Interviewer: A lysine on one of the target's strands sits at the centre of this site, ringed by the backbone of a nanobody's loops. The target is an endonuclease from an unclassified Candidatus Omnitrophota organism, possibly just one domain of it.

Target: MASWVVYIIEKRGHYYAGMTTDLPHRLRQHQVAVAKYAEAQPSRHAAAQRERQIKGWSRAKKERLWTAGGR

Starting nanobody: QVQLQESGGGLVQAGGSLRLSCAASAAIPPNGFVGWYRQAPGKERAAAAAAIGNTLVYAADSVKGRFTISRDNAKNTVYLQMNSLKPEDTAVYYCAAPGGYGDDYDYWGQGTQVTVSS

Predicted starting complex, target first:
Amino acid sequence: MASWVVYIIEKRGHYYAGMTTDLPHRLRQHQVAVAKYAEAQPSRHAAAQRERQIKGWSRAKKERLWTAGGR
Amino acid sequence: QVQLQESGGGLVQAGGSLRLSCAASAAIPPNGFVGWYRQAPGKERAAAAAAIGNTLVYAADSVKGRFTISRDNAKNTVYLQMNSLKPEDTAVYYCAAPGGYGDDYDYWGQGTQVTVSS
């Protein structure tokens, strides 16, 4: 089964969210080596819903995903 | 700016285990992405495994079930546990992490050599 991942990268001071089943390949397409954040999702539908949710967040709210203690 | 330094590499027989360390010069965000990459002789550097905190979000098929990532926030250190090592795991291993907010550069360690003999 494909493992879906929702990720965030930073380019030129902006955060971009996306989803993929092959994170290293997708990051290379974005011309980056690492993400700021990533999380597994159980399905394509769940990943799409989560990606849409994250895209609607402020910069500060997105940052809390990787800067907060995970709660 | 964050400086990363790998350690723990060396020579090990096939079937053995090694734990690599990636020490950071400053605190890594608790849920920040950390990736482990490797470059085998004559090949391009490729992702081996990556995690958020202690949870894998990627593992290459060739290492699945054998490699895990953990971290010790008190020491600003991320670990790669490599079990059931095979000669094809021979490579220079690098840790990588993103920069802080406003910094879109990727930060890399200098690498540590892992050699697995048959």
């Amino acid at each position: 089964m494909a493992s879906w991942v929702v990720y965030i990268i930073e380019k030129r001071g902006h955060y971009y969210a996306g989803m993929t089943t092959d994170l290293p390949h997708r990051l290379r397409q974005h011309q980056v080596a690492v993400a700021k954040y990533a999380e597994a999702q159980p399905s394509r539908h769940a990943a799409a819903q989560r990606e849409r949710q994250i895209k609607g967040w402020s910069r500060a709210k997105k940052e809390r995903l990787w800067t907060a203690g995970g709660r | 700016q964050v400086q990363l330094q790998e350690s723990g590499g060396g020579l090990v027989q096939a079937g053995g285990s090694l734990r690599l360390s990636c020490a950071a010069s400053a605190a890594i965000p608790p849920n920040g992405f950390v990736g482990w990459y490797r470059q085998a002789p004559g090949k391009e550097r490729a992702a081996a495994a990556a995690a958020i905190g202690n949870t894998l979000v990627y593992a290459a098929d060739s290492v699945k079930g054998r490699f895990t990532i953990s971290r010790d926030n008190a020491k600003n250190t991320v670990y790669l546990q490599m079990n059931s090592l095979k000669p094809e795991d021979t490579a220079v291993y690098y840790c990588a992490a993103p920069g802080g907010y406003g910094d879109d550069y990727d930060y890399w360690g200098q690498g540590t050599q892992v050699t697995v003999s048959s």

How do they meet?

Designer: Every structure and outcome here reflects a computer model's view of the interface, not a laboratory measurement. Numbering is sequential along each chain, with no antibody scheme.

That lysine, target K36, hydrogen-bonds to the backbone of binder F33 in CDR1 and G99, G100 and D103 in CDR3. Binder F33 and P98 cover target V34 and A35, while CDR2 lies against target P24 and Y37 to E39. Each step is made on the best design so far and compared with it.

Interviewer: The first step is F33Y/I52F/G100Y, a substitution in each CDR. What happens?

Designer: It is predicted to be very helpful, and all three carry forward. Binder Y33 still covers target L23, V34 and A35 and adds A38, though its backbone bond to K36 goes. Binder F52 keeps target Y37 and A38 and reaches W66, which binder N31 releases. Binder Y100 exchanges a backbone bond to target K36 for contact with T67. Larger aromatics probably cover this nonpolar surface better, but none can be credited individually.

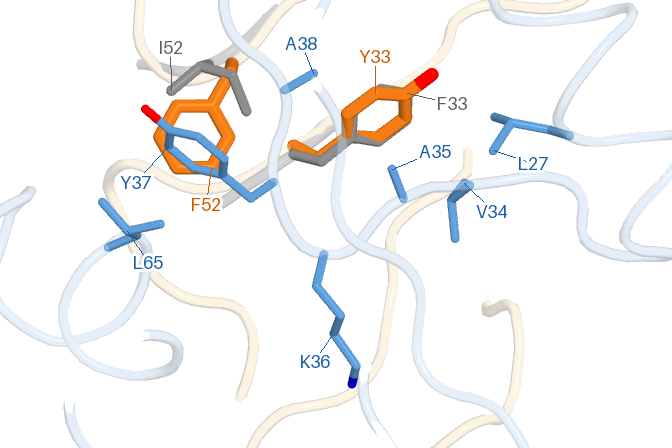
F33Y and I52F near target V34 to A38, with old side chains gray, new ones orange and target residues blue. These views use one predicted model apiece and draw its polar contacts as dashes; the description keeps to bonds found in a majority of the models.

Interviewer: What about Y58M in CDR2, with P98H/D104R in CDR3?

Designer: That is predicted to be very harmful, and no reliable complex emerges. Previously, binder Y58 rests on target P24, binder P98 on target V34 to K36, and binder D104 meets target E10 and the R12 backbone. Crowding at 98 or charge reversal at 104 could be responsible.

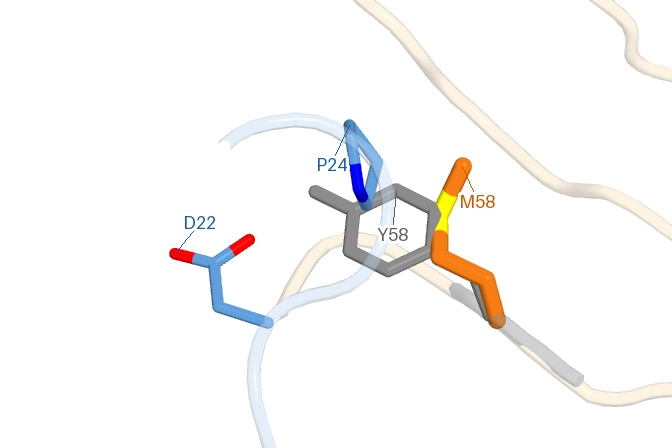
Y58M beside target D22 and P24, with the variant laid onto the earlier pose.

Interviewer: And Y100W alone, in CDR3?

Designer: Very harmful, the prediction says. Binder Y100 lies against target T67, but with tryptophan the nanobody cannot be placed with confidence. The larger double ring may be awkward for this loop to accommodate.

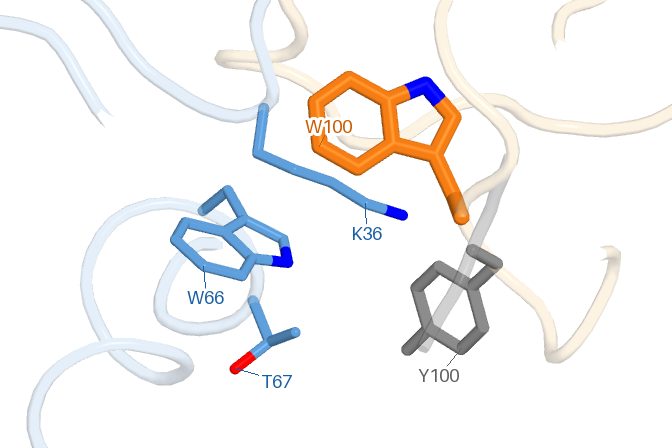
Y100W with target K36, W66 and T67.

Interviewer: Suppose CDR1 changes too, giving N31H/Y100W?

Designer: The pair is predicted to be harmful. Binder H31 settles against target G69, which asparagine only grazes, and position 100 shifts from target T67 to W66. Meanwhile binder Y101, D103 and D104 lose contacts with target T67, K36 and E10, respectively. Histidine seems to soften the damage, but tryptophan apparently still disturbs CDR3.

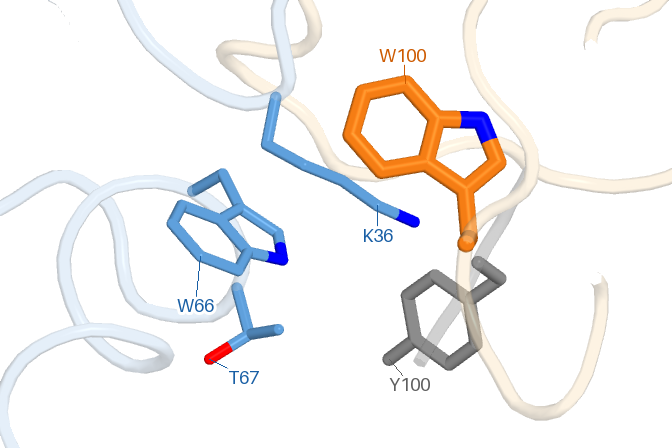
Y100W in the double variant, near target K36, W66 and T67.

Interviewer: How does A96D/D104A, within CDR3, fare?

Designer: It is expected to be very harmful, leaving no dependable pose. Binder A96 just brushes target V34, so aspartate may bring charge into a cramped, nonpolar spot. Alanine at 104 removes the carboxylate that bonds to the backbone of target R12. Either could matter.

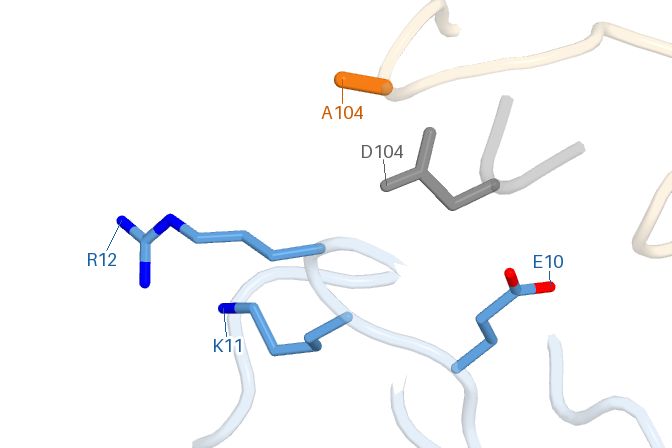
D104A near target E10, K11 and R12, with the variant overlaid on the earlier pose.

Interviewer: What does P98A do by itself?

Designer: This small substitution is predicted to be very harmful. Proline fits against target V34, A35 and K36, whereas alanine reaches only K36. Binder Y33 also loses target A38, and binder D104 loses target E10 and R12. Proline's ring probably supplies both nonpolar surface and a backbone restraint that shapes CDR3.

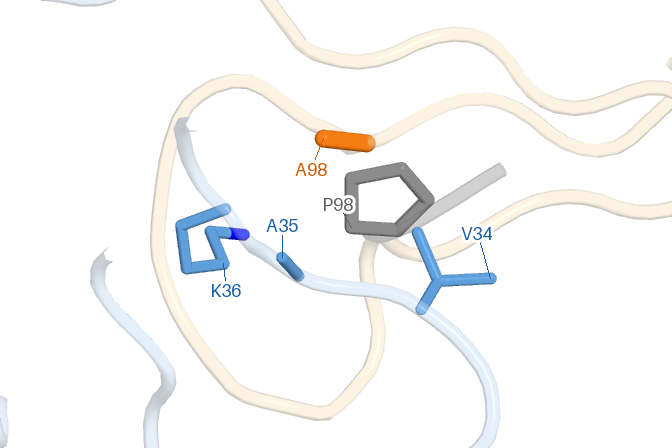
P98A beside target V34, A35 and K36.

Interviewer: And P98E/G102Q, in the same loop?

Designer: Very harmful in the prediction, with no trustworthy arrangement of the chains. Glutamate puts charge where proline meets target V34 and A35, and the nearby K36 evidently offers no rescue. Binder G102 bonds to target E10 through its backbone, a geometry glutamine might disfavor.

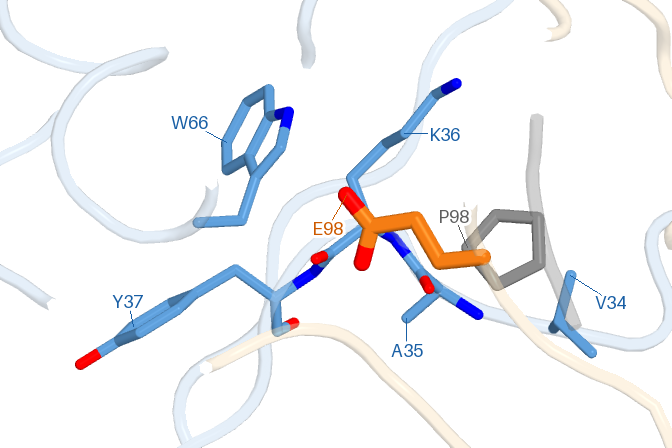
P98E near target V34 to Y37 and W66, with the variant placed on the earlier pose.

Interviewer: What comes of F52I/Y58F/Y100K?

Designer: The model rates it harmful. Binder I52 keeps target Y37 and A38 but gives W66 back to binder N31. Binder F58 still rests on target P24, so that contact needs no hydroxyl. Binder K100 leaves target T67 and only skims E10 and K36, while binder D103 and D104 lose their hydrogen bonds. A positive charge near target K36 may unsettle the loop.

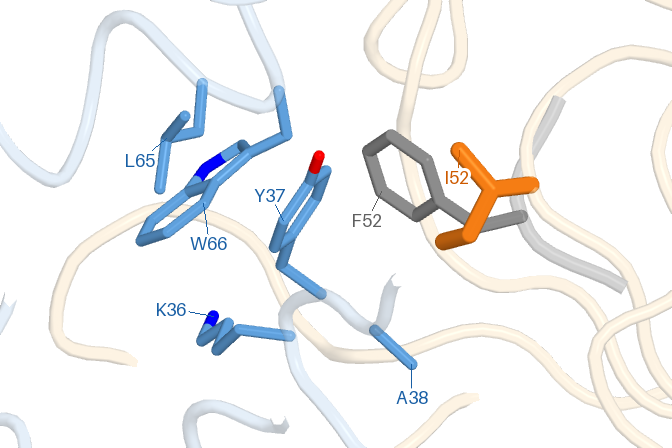
F52I with target Y37, A38, L65 and W66.

Interviewer: Y101F removes a hydroxyl from CDR3. What follows?

Designer: It is predicted to be helpful, and it joins the best design so far. Binder Y101 touches target E63 and T67, yet phenylalanine holds no lasting contact. Instead, binder Y100 moves from target T67 onto K36 and W66, hydrogen-bonding to the K36 backbone, while binder F52 loses target A38. The benefit seems indirect: releasing one ring may let its neighbor sit better.

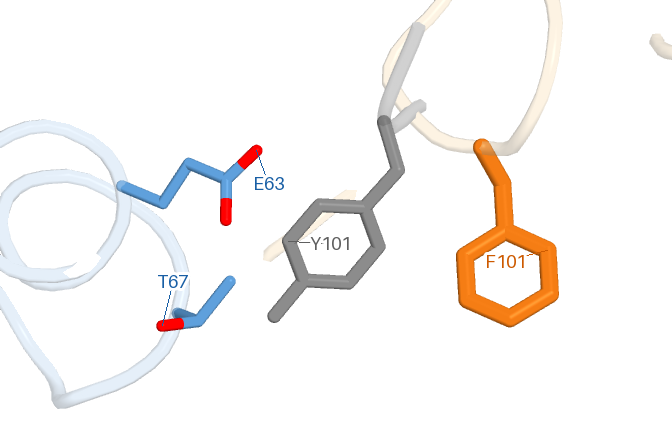
Y101F near target E63 and T67.

Interviewer: From there, what about Y33E/D104Y?

Designer: That is predicted to be very harmful, and the placement becomes uncertain. Binder Y33 covers target L23, V34, A35 and A38, a nonpolar patch where burying glutamate should be costly. Tyrosine may also be too bulky where binder D104 meets target E10.

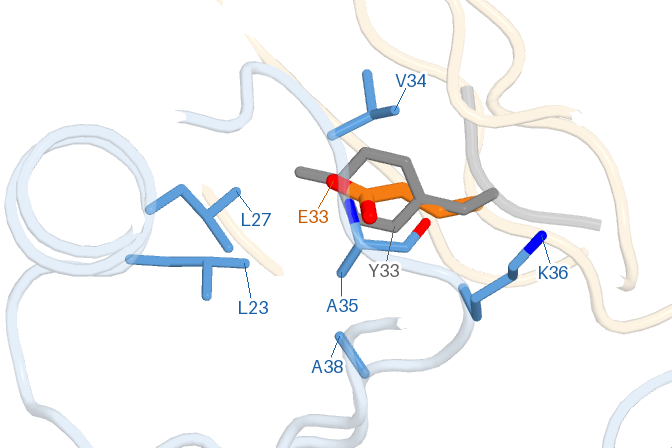
Y33E near target L23, V34, A35 and A38, with the variant superimposed on the earlier pose.

Interviewer: And D104E/D106N, late in CDR3?

Designer: Harmful, according to the prediction. The longer E104 only grazes target E10. Binder D106 touches target V34 and bonds to the A33 backbone, but asparagine sustains neither contact. Binder Y100 also slips from target K36 toward T67, and binder P98 loses target A35. Aspartate's short reach and strong hydrogen-bond acceptance may suit these positions.

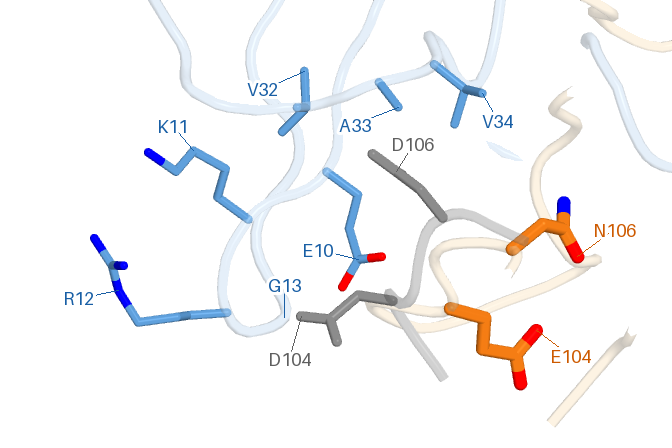
D104E and D106N with target E10 to G13 and V32 to V34.

Interviewer: N31A/Y58I/Y100K spans all three CDRs. How does it do?

Designer: It is expected to be very harmful and gives no convincing complex. Beforehand, binder N31 touches target G69, binder Y58 covers target P24, and binder Y100 engages target K36 and W66. Losing the flat ring against proline could hurt, as could putting lysine beside lysine.

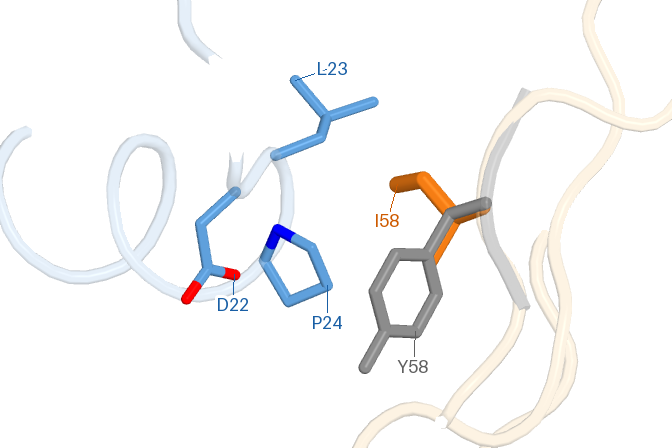
Y58I beside target D22, L23 and P24, with the variant laid onto the earlier pose.

Interviewer: What about Y33D/F52L?

Designer: The prediction is very harmful, with no settled pose to inspect. Aspartate brings charge to the nonpolar patch under binder Y33, and leucine removes the ring that meets target Y37 and W66. Both are plausible causes.

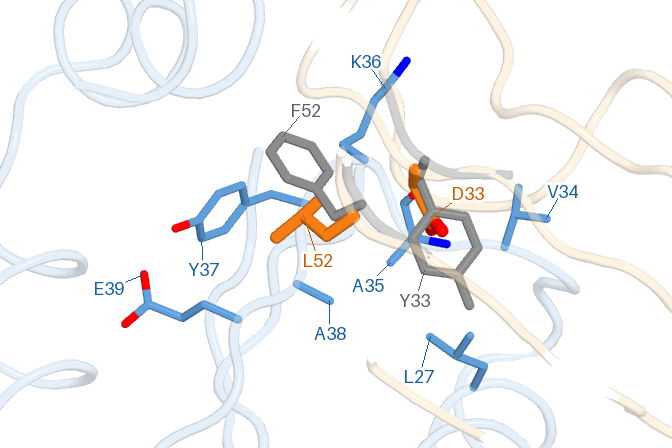
Y33D and F52L near target V34 to E39, with the variant overlaid on the earlier pose.

Interviewer: And A96P, at the base of CDR3?

Designer: On its own it is predicted to be very harmful, and the nanobody has no reliable position. Alanine hardly reaches target V34, so contacts don't explain this. Proline lacks a backbone NH and may distort the strand leading into the loop.

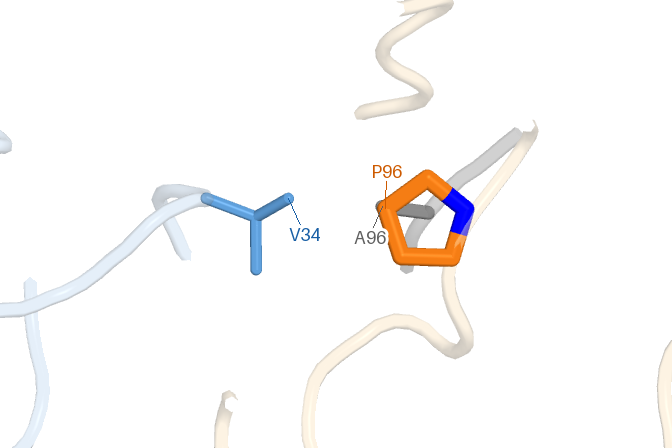
A96P beside target V34, with the variant placed on the earlier pose.

Interviewer: What happens with Y33M/Y58M/D106Y?

Designer: That combination is predicted to be very harmful, and the nanobody docks differently. Binder M33 leaves target L23, V34 and A35, lying against V5, A38 and E39. Position 58 moves from target P24 to K36, and binder Y106 loses aspartate's hold on target A33 and V34. Changing several anchors together probably removes what sets the orientation.

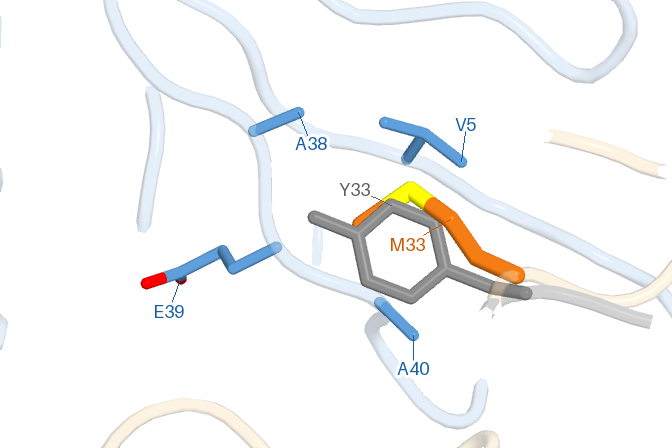
Y33M with target V5, A38, E39 and A40, with the old binder laid onto the new pose.

Interviewer: And Y100G/F101T, in CDR3?

Designer: It is predicted to be helpful, and both are kept. Binder G100 gives up tyrosine's packing against target K36 and W66 but bonds to K36 through its own backbone. Unlike phenylalanine, binder T101 engages the target, touching E63 and hydrogen-bonding to W66. Binder G102 regains its bond to target E10, and binder D106 adds target V32. A flexible glycine beside a small polar residue may let the loop lie closer, though their contributions cannot be separated.

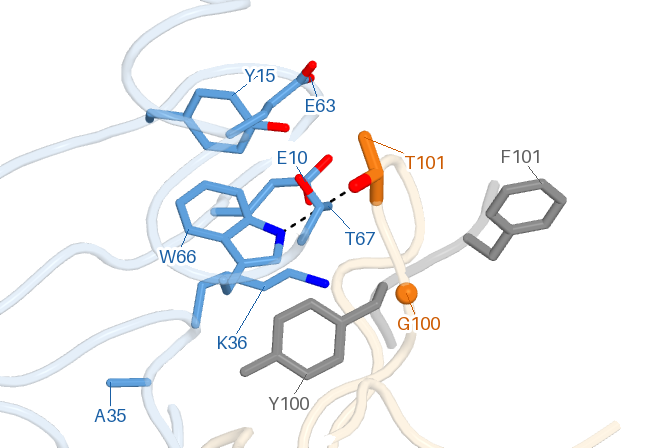
Y100G and F101T with target E10, K36, E63 and W66.

Interviewer: Which design is best overall?

Designer: That one, which is predicted to be far better than the start. Its net substitutions are F33Y/I52F/Y101T, with position 100 back at glycine.

Final nanobody: QVQLQESGGGLVQAGGSLRLSCAASAAIPPNGYVGWYRQAPGKERAAAAAAFGNTLVYAADSVKGRFTISRDNAKNTVYLQMNSLKPEDTAVYYCAAPGGTGDDYDYWGQGTQVTVSS

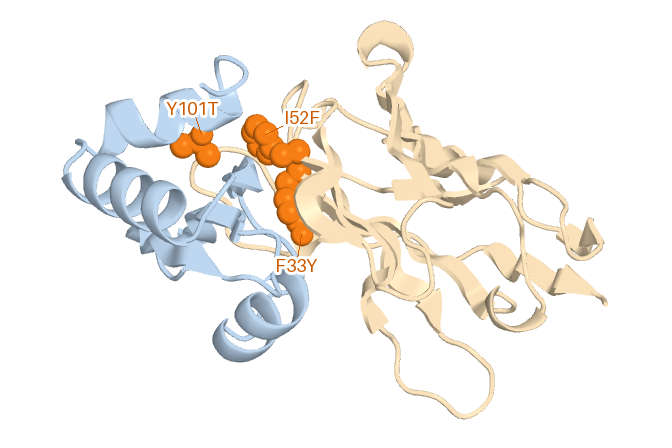
The whole final complex, with the target pale blue, the binder pale orange and the F33Y/I52F/Y101T side chains as orange spheres.

Interviewer: So what does this target want from a binder?

Designer: The predictions favor nonpolar cover over target V34 to A38, with hydrogen bonds around it. That means binder tyrosine at 33 for the hydrophobic patch, phenylalanine at 52 for target Y37 and W66, and an aromatic at 58 for target P24, although these preferences come from combined substitutions. Proline at binder 98 and alanine at 96 have support from single substitutions.

Further along CDR3, they favor glycines at 99, 100 and 102, offering backbone to target K36 and E10, and threonine at 101 for target E63 and W66. Binder D103 adds a backbone bond to target K36, while binder aspartates 104 and 106 bond to the target backbone at R12 and A33. The binder's framework Y37 and W108, never varied, also cover target A33.

The predictions argue against acidic residues at binder 33, tryptophan or lysine at 100, and disturbing A96, P98, D104 or D106.